Side-chain replacements in a nanobody against an Acidobacteriota alpha/beta hydrolase

Target, an alpha/beta hydrolase from an Acidobacteriota bacterium: MEQKVLLLHGMGRTRGSLRNAARRLEALGWHTRRVGYPSLTRPIERLAEHVAEKIRGETARLHFVTHSLGGLVLRRLLHSHRPVNLGRVVMLAPPNRGSRLARRLSRVGRVVPAVRQLALSEEELARLLGPIDFELLVVAGTRGVGPLRWLDTTASDGIVTVDETFAGRFGDTFVVRRGHTFIMNSPEVLARIDQFLREGSG

Starting nanobody, numbered sequentially along its chain: EVQLQASGGGLVQPGGSLRLSCAASGISVSDVFLSWYRQAPGKQREVVATITPSGYPSYQDSVEGRFTISRDMAKNTVYLQMNSLKPEDTAVYFCNARDLRGRARDYWGQGTQVTVSS

Here is the predicted structure of the unmutated complex.
Amino acid sequence: MEQKVLLLHGMGRTRGSLRNAARRLEALGWHTRRVGYPSLTRPIERLAEHVAEKIRGETARLHFVTHSLGGLVLRRLLHSHRPVNLGRVVMLAPPNRGSRLARRLSRVGRVVPAVRQLALSEEELARLLGPIDFELLVVAGTRGVGPLRWLDTTASDGIVTVDETFAGRFGDTFVVRRGHTFIMNSPEVLARIDQFLREGSG
Amino acid sequence: EVQLQASGGGLVQPGGSLRLSCAASGISVSDVFLSWYRQAPGKQREVVATITPSGYPSYQDSVEGRFTISRDMAKNTVYLQMNSLKPEDTAVYFCNARDLRGRARDYWGQGTQVTVSS
């Protein structure tokens, strides 16, 4: 069966933010496709619909590598439009339980729709996103430069804490000393992604 | 030992229906991902339908609306109801169980032939 790795960017980013990761995975023999979506203008369920339309008709086994918000967009996609040909999923720094930073920002001003949804209670967010019912590797960072370090000493990548990444019952977590924005550029992370996509959880 | 026994294939005319069954032993259908695959002559094996442990079904675009995957927990069996059959549905159909508890494991049943011809 033909296999592809689909890459989903994070909040306020474009397909370009994952170019290095895609290039490195292609050098390892993967066929990759970066999929963009309008992260700043739509709620998560509409972003998931956008991605679902872009992958419609794909017959290859689809692995996913996501960054940040992209992981939640994928969860919603799998809840509403699960591809029958789903492979393995890697989520880089996903705020799976929501984001304490997003909750604080939402209290002091208007935020874009998807950020407001990260401020939902864990229970409300779980209902929106559905179960983590797939083979999953979560990569969480502990060395961040960002507003979260000013607010909290909890282990974090500067934007998302390790506990906010939550891998679910079927997932593994791989913790690295990397910040949120460029976690995907680490050779260590890329090697772990490749191993997981080939072998799964071990 | 995990065993999957697929049955229910046969010859039908276009527009007809069949129900495939896959009886499982050595594993519970509620603990695993269950899939139906098919392989037509000269083609690669492809996934047709999957049902998750939580009961969420998904389908290949070409069969959505015509095929339904379901489970019977009491009989430990997964089904594929195939309606509005077309000649392009002609293939050997295989059931698969994927157990993600611990190291991922796949289990395959023997194929059952489905032929759609006038």

All structures and outcomes here come from computer prediction, and none has been measured in a laboratory.

1. What does Tyr56Lys/Arg103Val do to the nanobody? Its CDR2 residue Tyr56 rests against the target's His79 and Arg82 and hydrogen-bonds to the target's Ser80 backbone, while Arg103 in CDR3 has no lasting partner. Prediction: The candidate underperforms heavily in silico and cannot be placed reliably on the target. Lysine may be repelled by Arg82, though either replacement could be responsible.

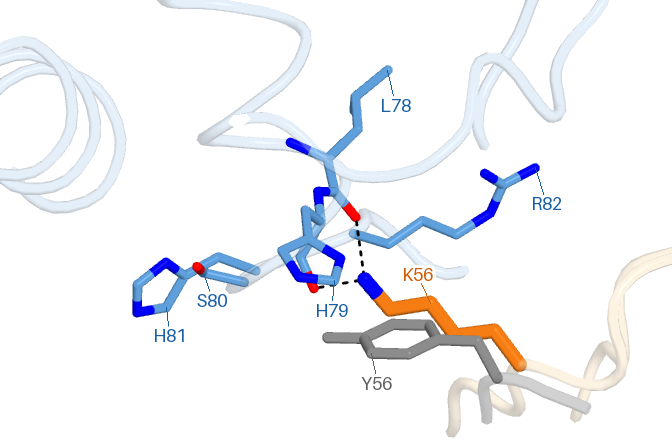
Tyr56Lys beside target His79, Ser80 and Arg82, with the old side chain gray, the new one orange and target residues blue. Each close-up shows one of several predicted models, with close polar atoms joined by dashes; the discussion ignores those that don't recur across predictions.

2. How does Tyr56Leu/Ser58Leu fare? It removes the same tyrosine along with a CDR2 serine that lies against the target's Arg82 and Val84. Prediction: The pair is strongly deleterious, leaving no dependable binding mode. Both hydroxyls give way to branched hydrocarbon, and their effects cannot be separated here.

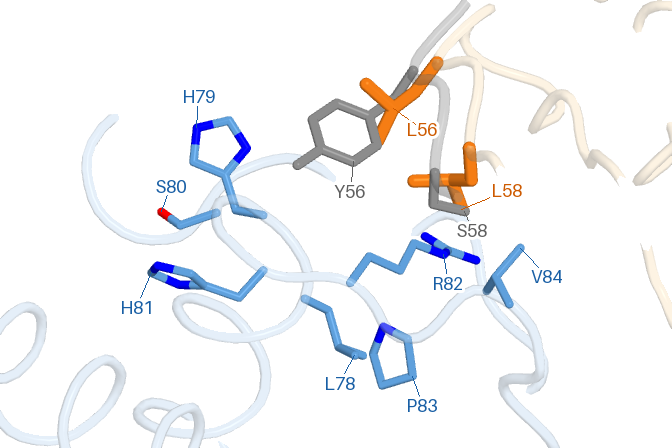
Tyr56Leu/Ser58Leu near target His79, Arg82 and Val84.

3. And Ser58Leu alone, at that contact with target Arg82 and Val84? Prediction: It too falls far below the starting design in silico, with no trustworthy placement. Leucine is probably too bulky for this spot. This replacement could account for the previous result by itself, so the effect of Tyr56Leu remains unknown.

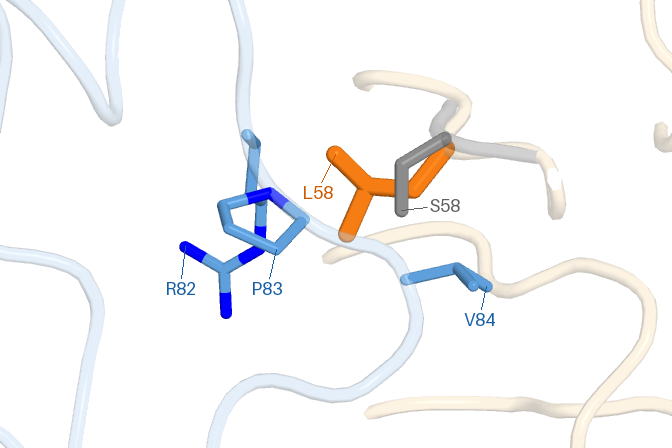
Ser58Leu, overlaid on the earlier design's pose, near target Arg82 and Val84.

4. What follows from Thr52Val, at a CDR2 residue that leans on the target's Arg82? Prediction: The replacement is highly deleterious, and the model finds no convincing complex. Valine keeps threonine's shape but has a methyl in place of the hydroxyl, which suggests that polarity matters here.

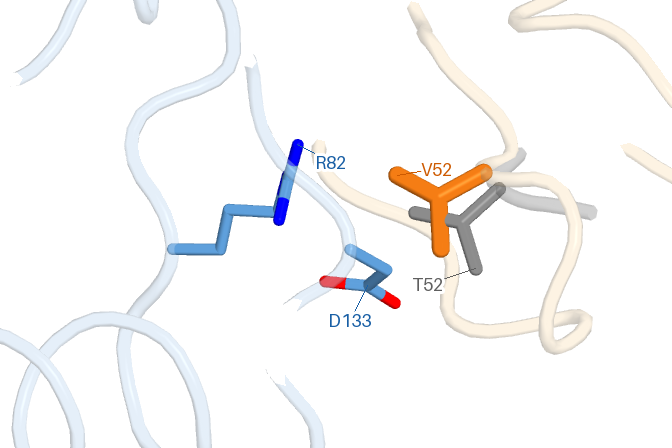
Thr52Val beside target Arg82 and Asp133.

5. What about Thr50Glu/Leu100Gln? Thr50 in CDR2 only grazes the target's Val84, whereas Leu100 in CDR3 sits against the target's Glu135 and Phe170. Prediction: This candidate underperforms by a wide margin in silico, and its position is uncertain. A charge beside Val84 or weaker hydrophobic contact with Phe170 might be the cause.

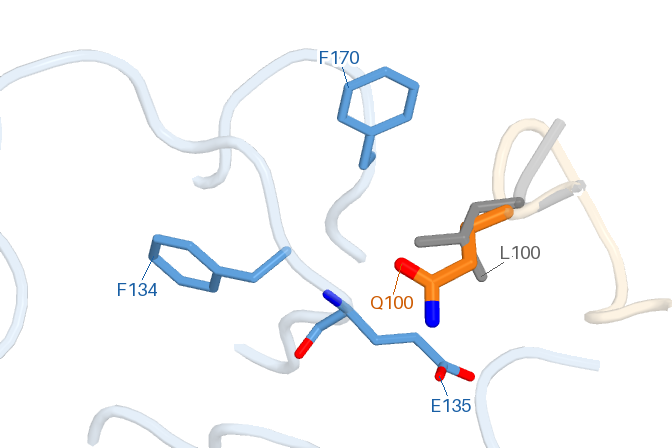
Leu100Gln, overlaid on the earlier design's pose, near target Phe134, Glu135 and Phe170.

6. Where does Phe33Asn/Arg101Lys lead? The CDR1 ring of Phe33 lies against the target's Asp133, and Arg101 in CDR3 makes no consistent contact. Prediction: The pair is beneficial and becomes the working design. Asn33 lightly brushes target Arg82 and Asp133, and Lys101 settles against target Phe170. The binder's Pro53 also reaches Phe170, and its Asp31 forms a salt bridge with target Arg169. A small amide may suit the charged surroundings better than a ring, but neither replacement can be credited alone.

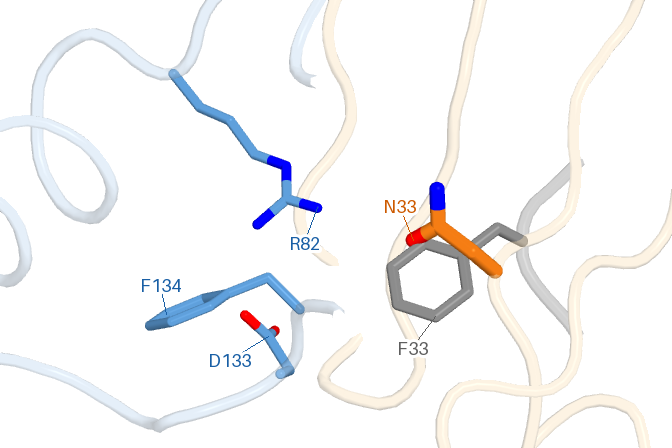
Phe33Asn near target Arg82, Asp133 and Phe134.

7. Does Arg98Lys change anything? This CDR3 arginine forms a salt bridge with the target's Glu135 but also lies near the target's positively charged Arg61. Prediction: The replacement is neutral and is not kept. Lysine still touches Glu135, without the salt bridge, and remains near Arg61. Retaining the positive charge plausibly leaves attraction and repulsion in a similar balance.

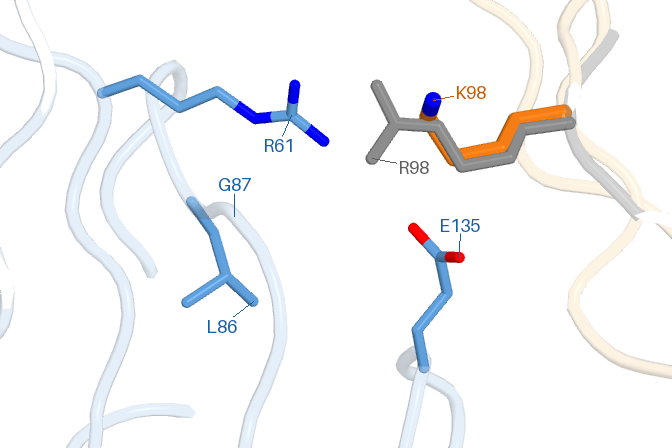
Arg98Lys near target Arg61 and Glu135.

8. What comes of Asp99Phe, at a CDR3 position with no regular target partner? Prediction: The candidate outperforms the working design in silico and takes its place. Phe99 makes only a glancing contact with target Glu135, too little to explain the gain. However, the binder's Lys101 now hydrogen-bonds to the target's Gly171 backbone and forms a salt bridge with target Asp172, while its Arg103 pairs with target Glu199. The effect may therefore be indirect, through the shape or charge of CDR3.

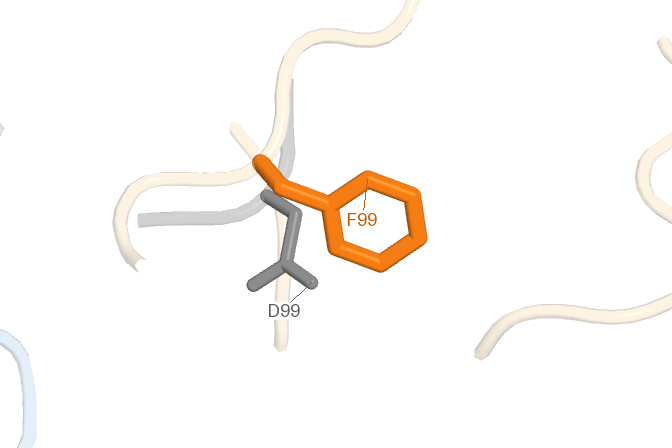
Asp99Phe, with no target residue close enough to be drawn.

9. How does Thr52Gln/Phe99Arg compare? Thr52 now touches the target's Arg82 and Asp133 and hydrogen-bonds to the latter, while Phe99 skims target Glu135. Prediction: The combination is severely deleterious, with no reliable docked arrangement. Glutamine is polar but perhaps too long to reproduce threonine's bond, and Arg99 could also disturb CDR3.

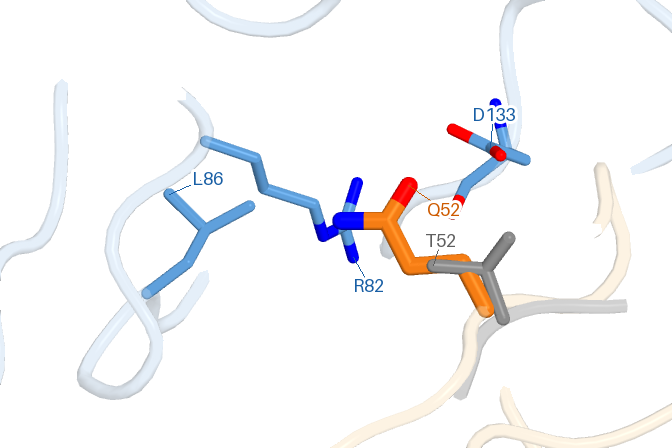
Thr52Gln, overlaid on the earlier design's pose, near target Arg82 and Asp133.

10. What happens with Pro53Asp/Gly102Leu? Pro53 in CDR2 meets the target's Phe170, and Gly102 in CDR3 shares a main-chain hydrogen bond with target Ser201. Prediction: The candidate greatly underperforms in silico and yields no credible complex. Aspartate may be a poor neighbor for the aromatic ring, or the loop may need glycine's flexibility.

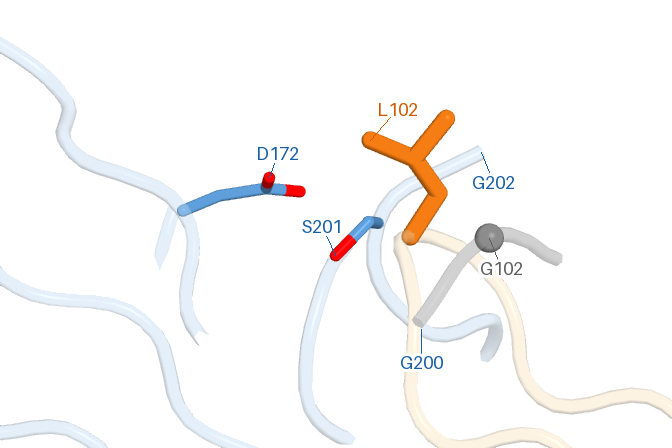
Gly102Leu, overlaid on the earlier design's pose, near target Asp172 and Ser201.

11. What is the effect of Leu100Tyr, where leucine nestles against the target's Asp133, Phe134, Glu135 and Phe170? Prediction: It is deleterious. Tyrosine keeps those neighbors, but contacts shift elsewhere. The binder's Asn33 gains hydrogen bonds to target Arg82 and the Asp133 backbone, and its Pro53 moves from target Phe170 to Asp133. Binder Asp31 loses its salt bridge to target Arg169, and binder Ser54 no longer presses against Asp133. The larger ring seems to nudge the other loops out of place.

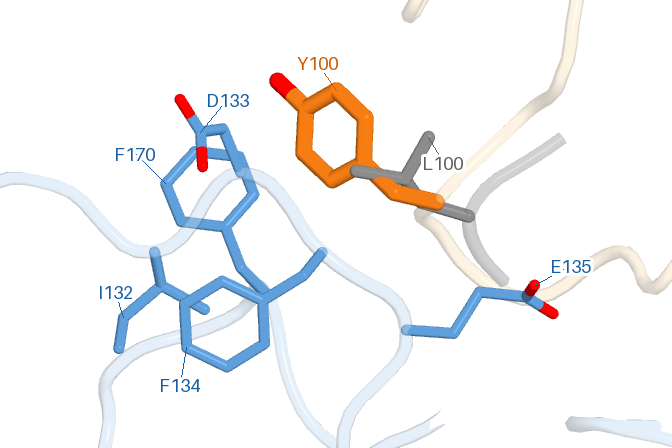
Leu100Tyr among target Asp133, Phe134, Glu135 and Phe170.

12. What does Lys101Glu/Gly102Asp bring? Lys101 engages the target's Phe170, Gly171 and Asp172, and Gly102 bonds to the target's Ser201 backbone. Prediction: The pair underperforms drastically in silico. Glu101 retains only faint contact with Phe170, and Asp102 with Ser201. The binder's Asp31 and Pro53 also lose hold of target Arg169 and Phe170, respectively. Acids near Asp172 probably turn attraction into repulsion, although the loss of glycine may contribute.

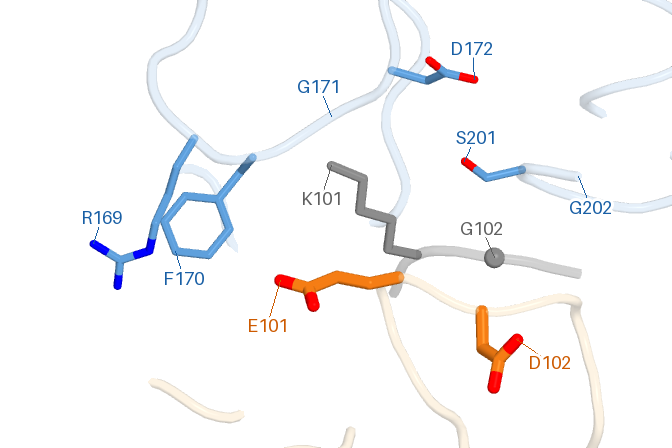
Lys101Glu/Gly102Asp near target Phe170, Asp172 and Ser201.

13. And Leu100Arg/Gly102Ile? These replace the leucine lying along the target's Asp133 to Glu135 and the glycine bonded to target Ser201. Prediction: The effect is strongly deleterious, and no placement is dependable. Arginine might be expected to suit the nearby acids, but its length, or isoleucine's restriction of the backbone, may outweigh that attraction.

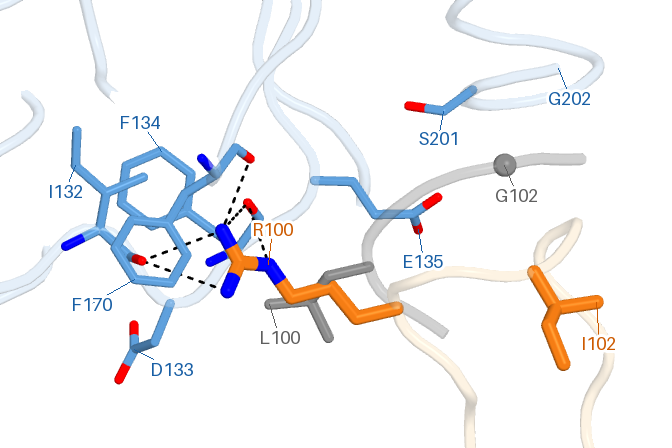
Leu100Arg/Gly102Ile near target Asp133, Glu135, Phe170 and Ser201.

14. How does Pro53Leu/Tyr56Val turn out? Pro53 touches the target's Phe170, while Tyr56 lies against target His79 and Arg82 and now hydrogen-bonds to the His79 backbone. Prediction: This candidate outperforms in silico and is the new working design. Leu53 rests on target Asp133, which Val56 only grazes. The binder's Asn33 and Lys101 gain hydrogen bonds to the backbones of target Asp133 and Arg169, respectively. In exchange, binder Asp31 loses its salt bridge, Ser54 its hydrogen bond to Asp133, and Leu100 its contact with target Glu135. The pair may reseat the loops more favorably, and it shows that Tyr56 is dispensable in this setting.

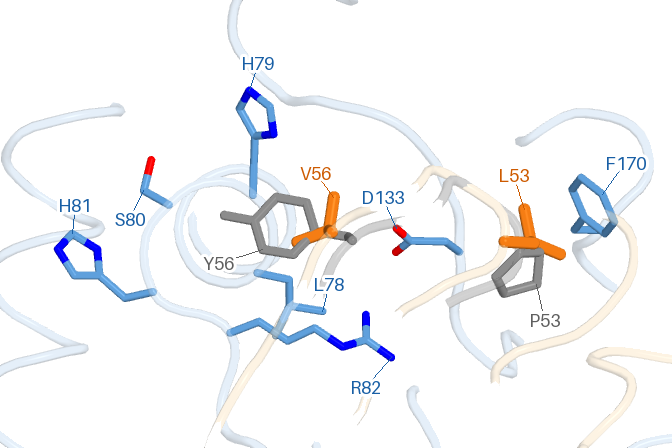
Pro53Leu/Tyr56Val near target His79, Arg82, Asp133 and Phe170.

15. What results from Leu100Phe/Gly102Asp? Leu100 now contacts the target's Asp133 and Phe134, and Gly102 is only just within reach of target Ser201. Prediction: The pair is highly deleterious despite new contacts. Phe100 extends to target Glu135, and Asp102 makes a salt bridge and a main-chain hydrogen bond with target Arg169. But the binder's Lys101 ends up near that like-charged arginine, and its Thr52 loses the hydrogen bond to Asp133. These costs may exceed the gains.

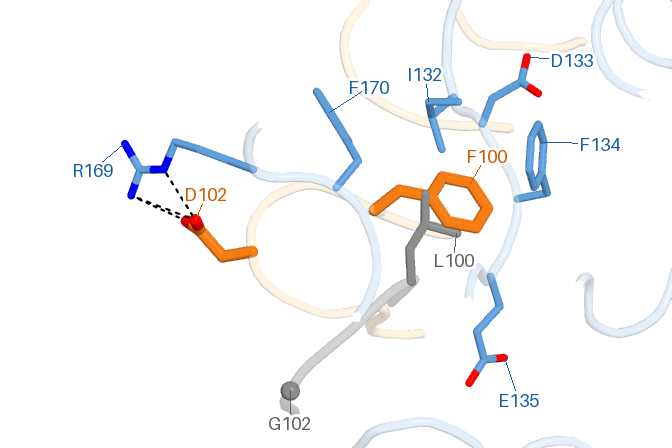
Leu100Phe/Gly102Asp near target Asp133, Phe134, Glu135 and Arg169.

16. What does Asn33Tyr do, at a residue hydrogen-bonded to the target's Asp133 backbone? Prediction: It underperforms sharply in silico. The bond disappears, and tyrosine only brushes target Leu86 and Glu135. The binder's Ser54 gains a hydrogen bond to Asp133 but stops lying snugly against it and target Pro131. A new bond from binder Tyr37 to target Arg61 does not rescue the result. As the earlier phenylalanine also hinted, this site seems to prefer a small polar group to a ring.

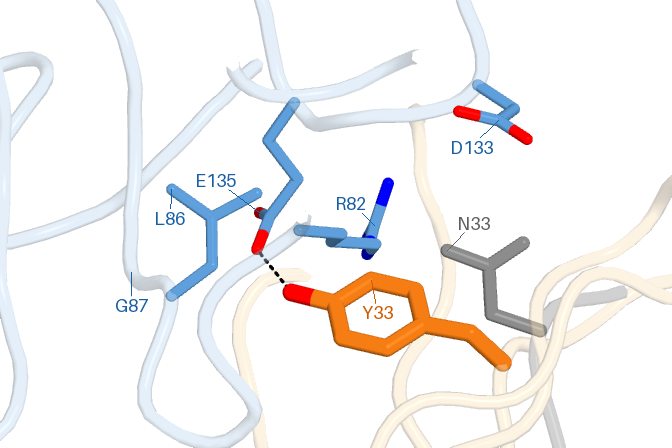
Asn33Tyr near target Arg82, Leu86, Asp133 and Glu135.

The best design is candidate 14, carrying Phe33Asn/Pro53Leu/Tyr56Val/Asp99Phe/Arg101Lys. It far outperforms the starting nanobody in silico, although its modelled interface is only moderately certain.

Final sequence: EVQLQASGGGLVQPGGSLRLSCAASGISVSDVNLSWYRQAPGKQREVVATITLSGVPSYQDSVEGRFTISRDMAKNTVYLQMNSLKPEDTAVYFCNARFLKGRARDYWGQGTQVTVSS

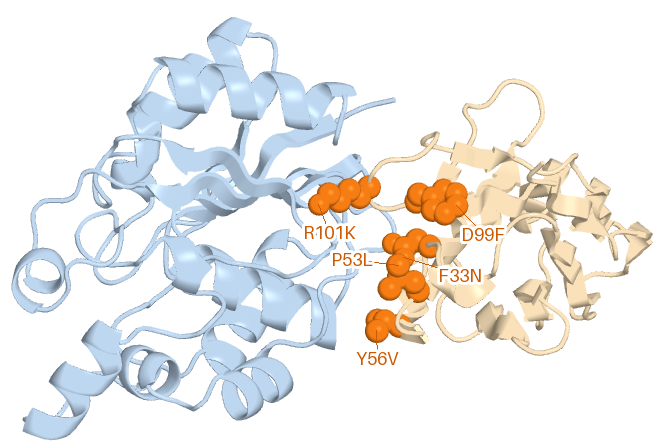
The final complex, with the target pale blue, the binder pale orange and side chains that differ from the start as orange spheres.

What, then, does this target want? The predictions favor a binder gathered around the target's Asp133 loop, with a small amide at binder position 33 bonding to the backbone, threonine at 52 bonding to Asp133, and Leu53, Ser54 and Leu100 fitting closely around it. Alongside, the binder's small Ser58 and framework Val47 cover the target loop from Arg82 to Asn85. In CDR3, the predictions favor lysine at 101 to engage the target's Arg169 to Asp172, and accept either arginine or lysine at 98 near target Glu135. Phenylalanine is preferred to aspartate at 99, apparently for indirect reasons.

On the binder, the clearest things to avoid are tyrosine at 33 or 100, valine at 52 and leucine at 58, each predicted to be deleterious alone. Reversing the charge at 101 or replacing Gly102 also looks risky, though both were tried only in combination. Extra contacts do not by themselves improve the prediction, and even a new salt bridge can accompany a large loss when the bonds around target Asp133 are disturbed.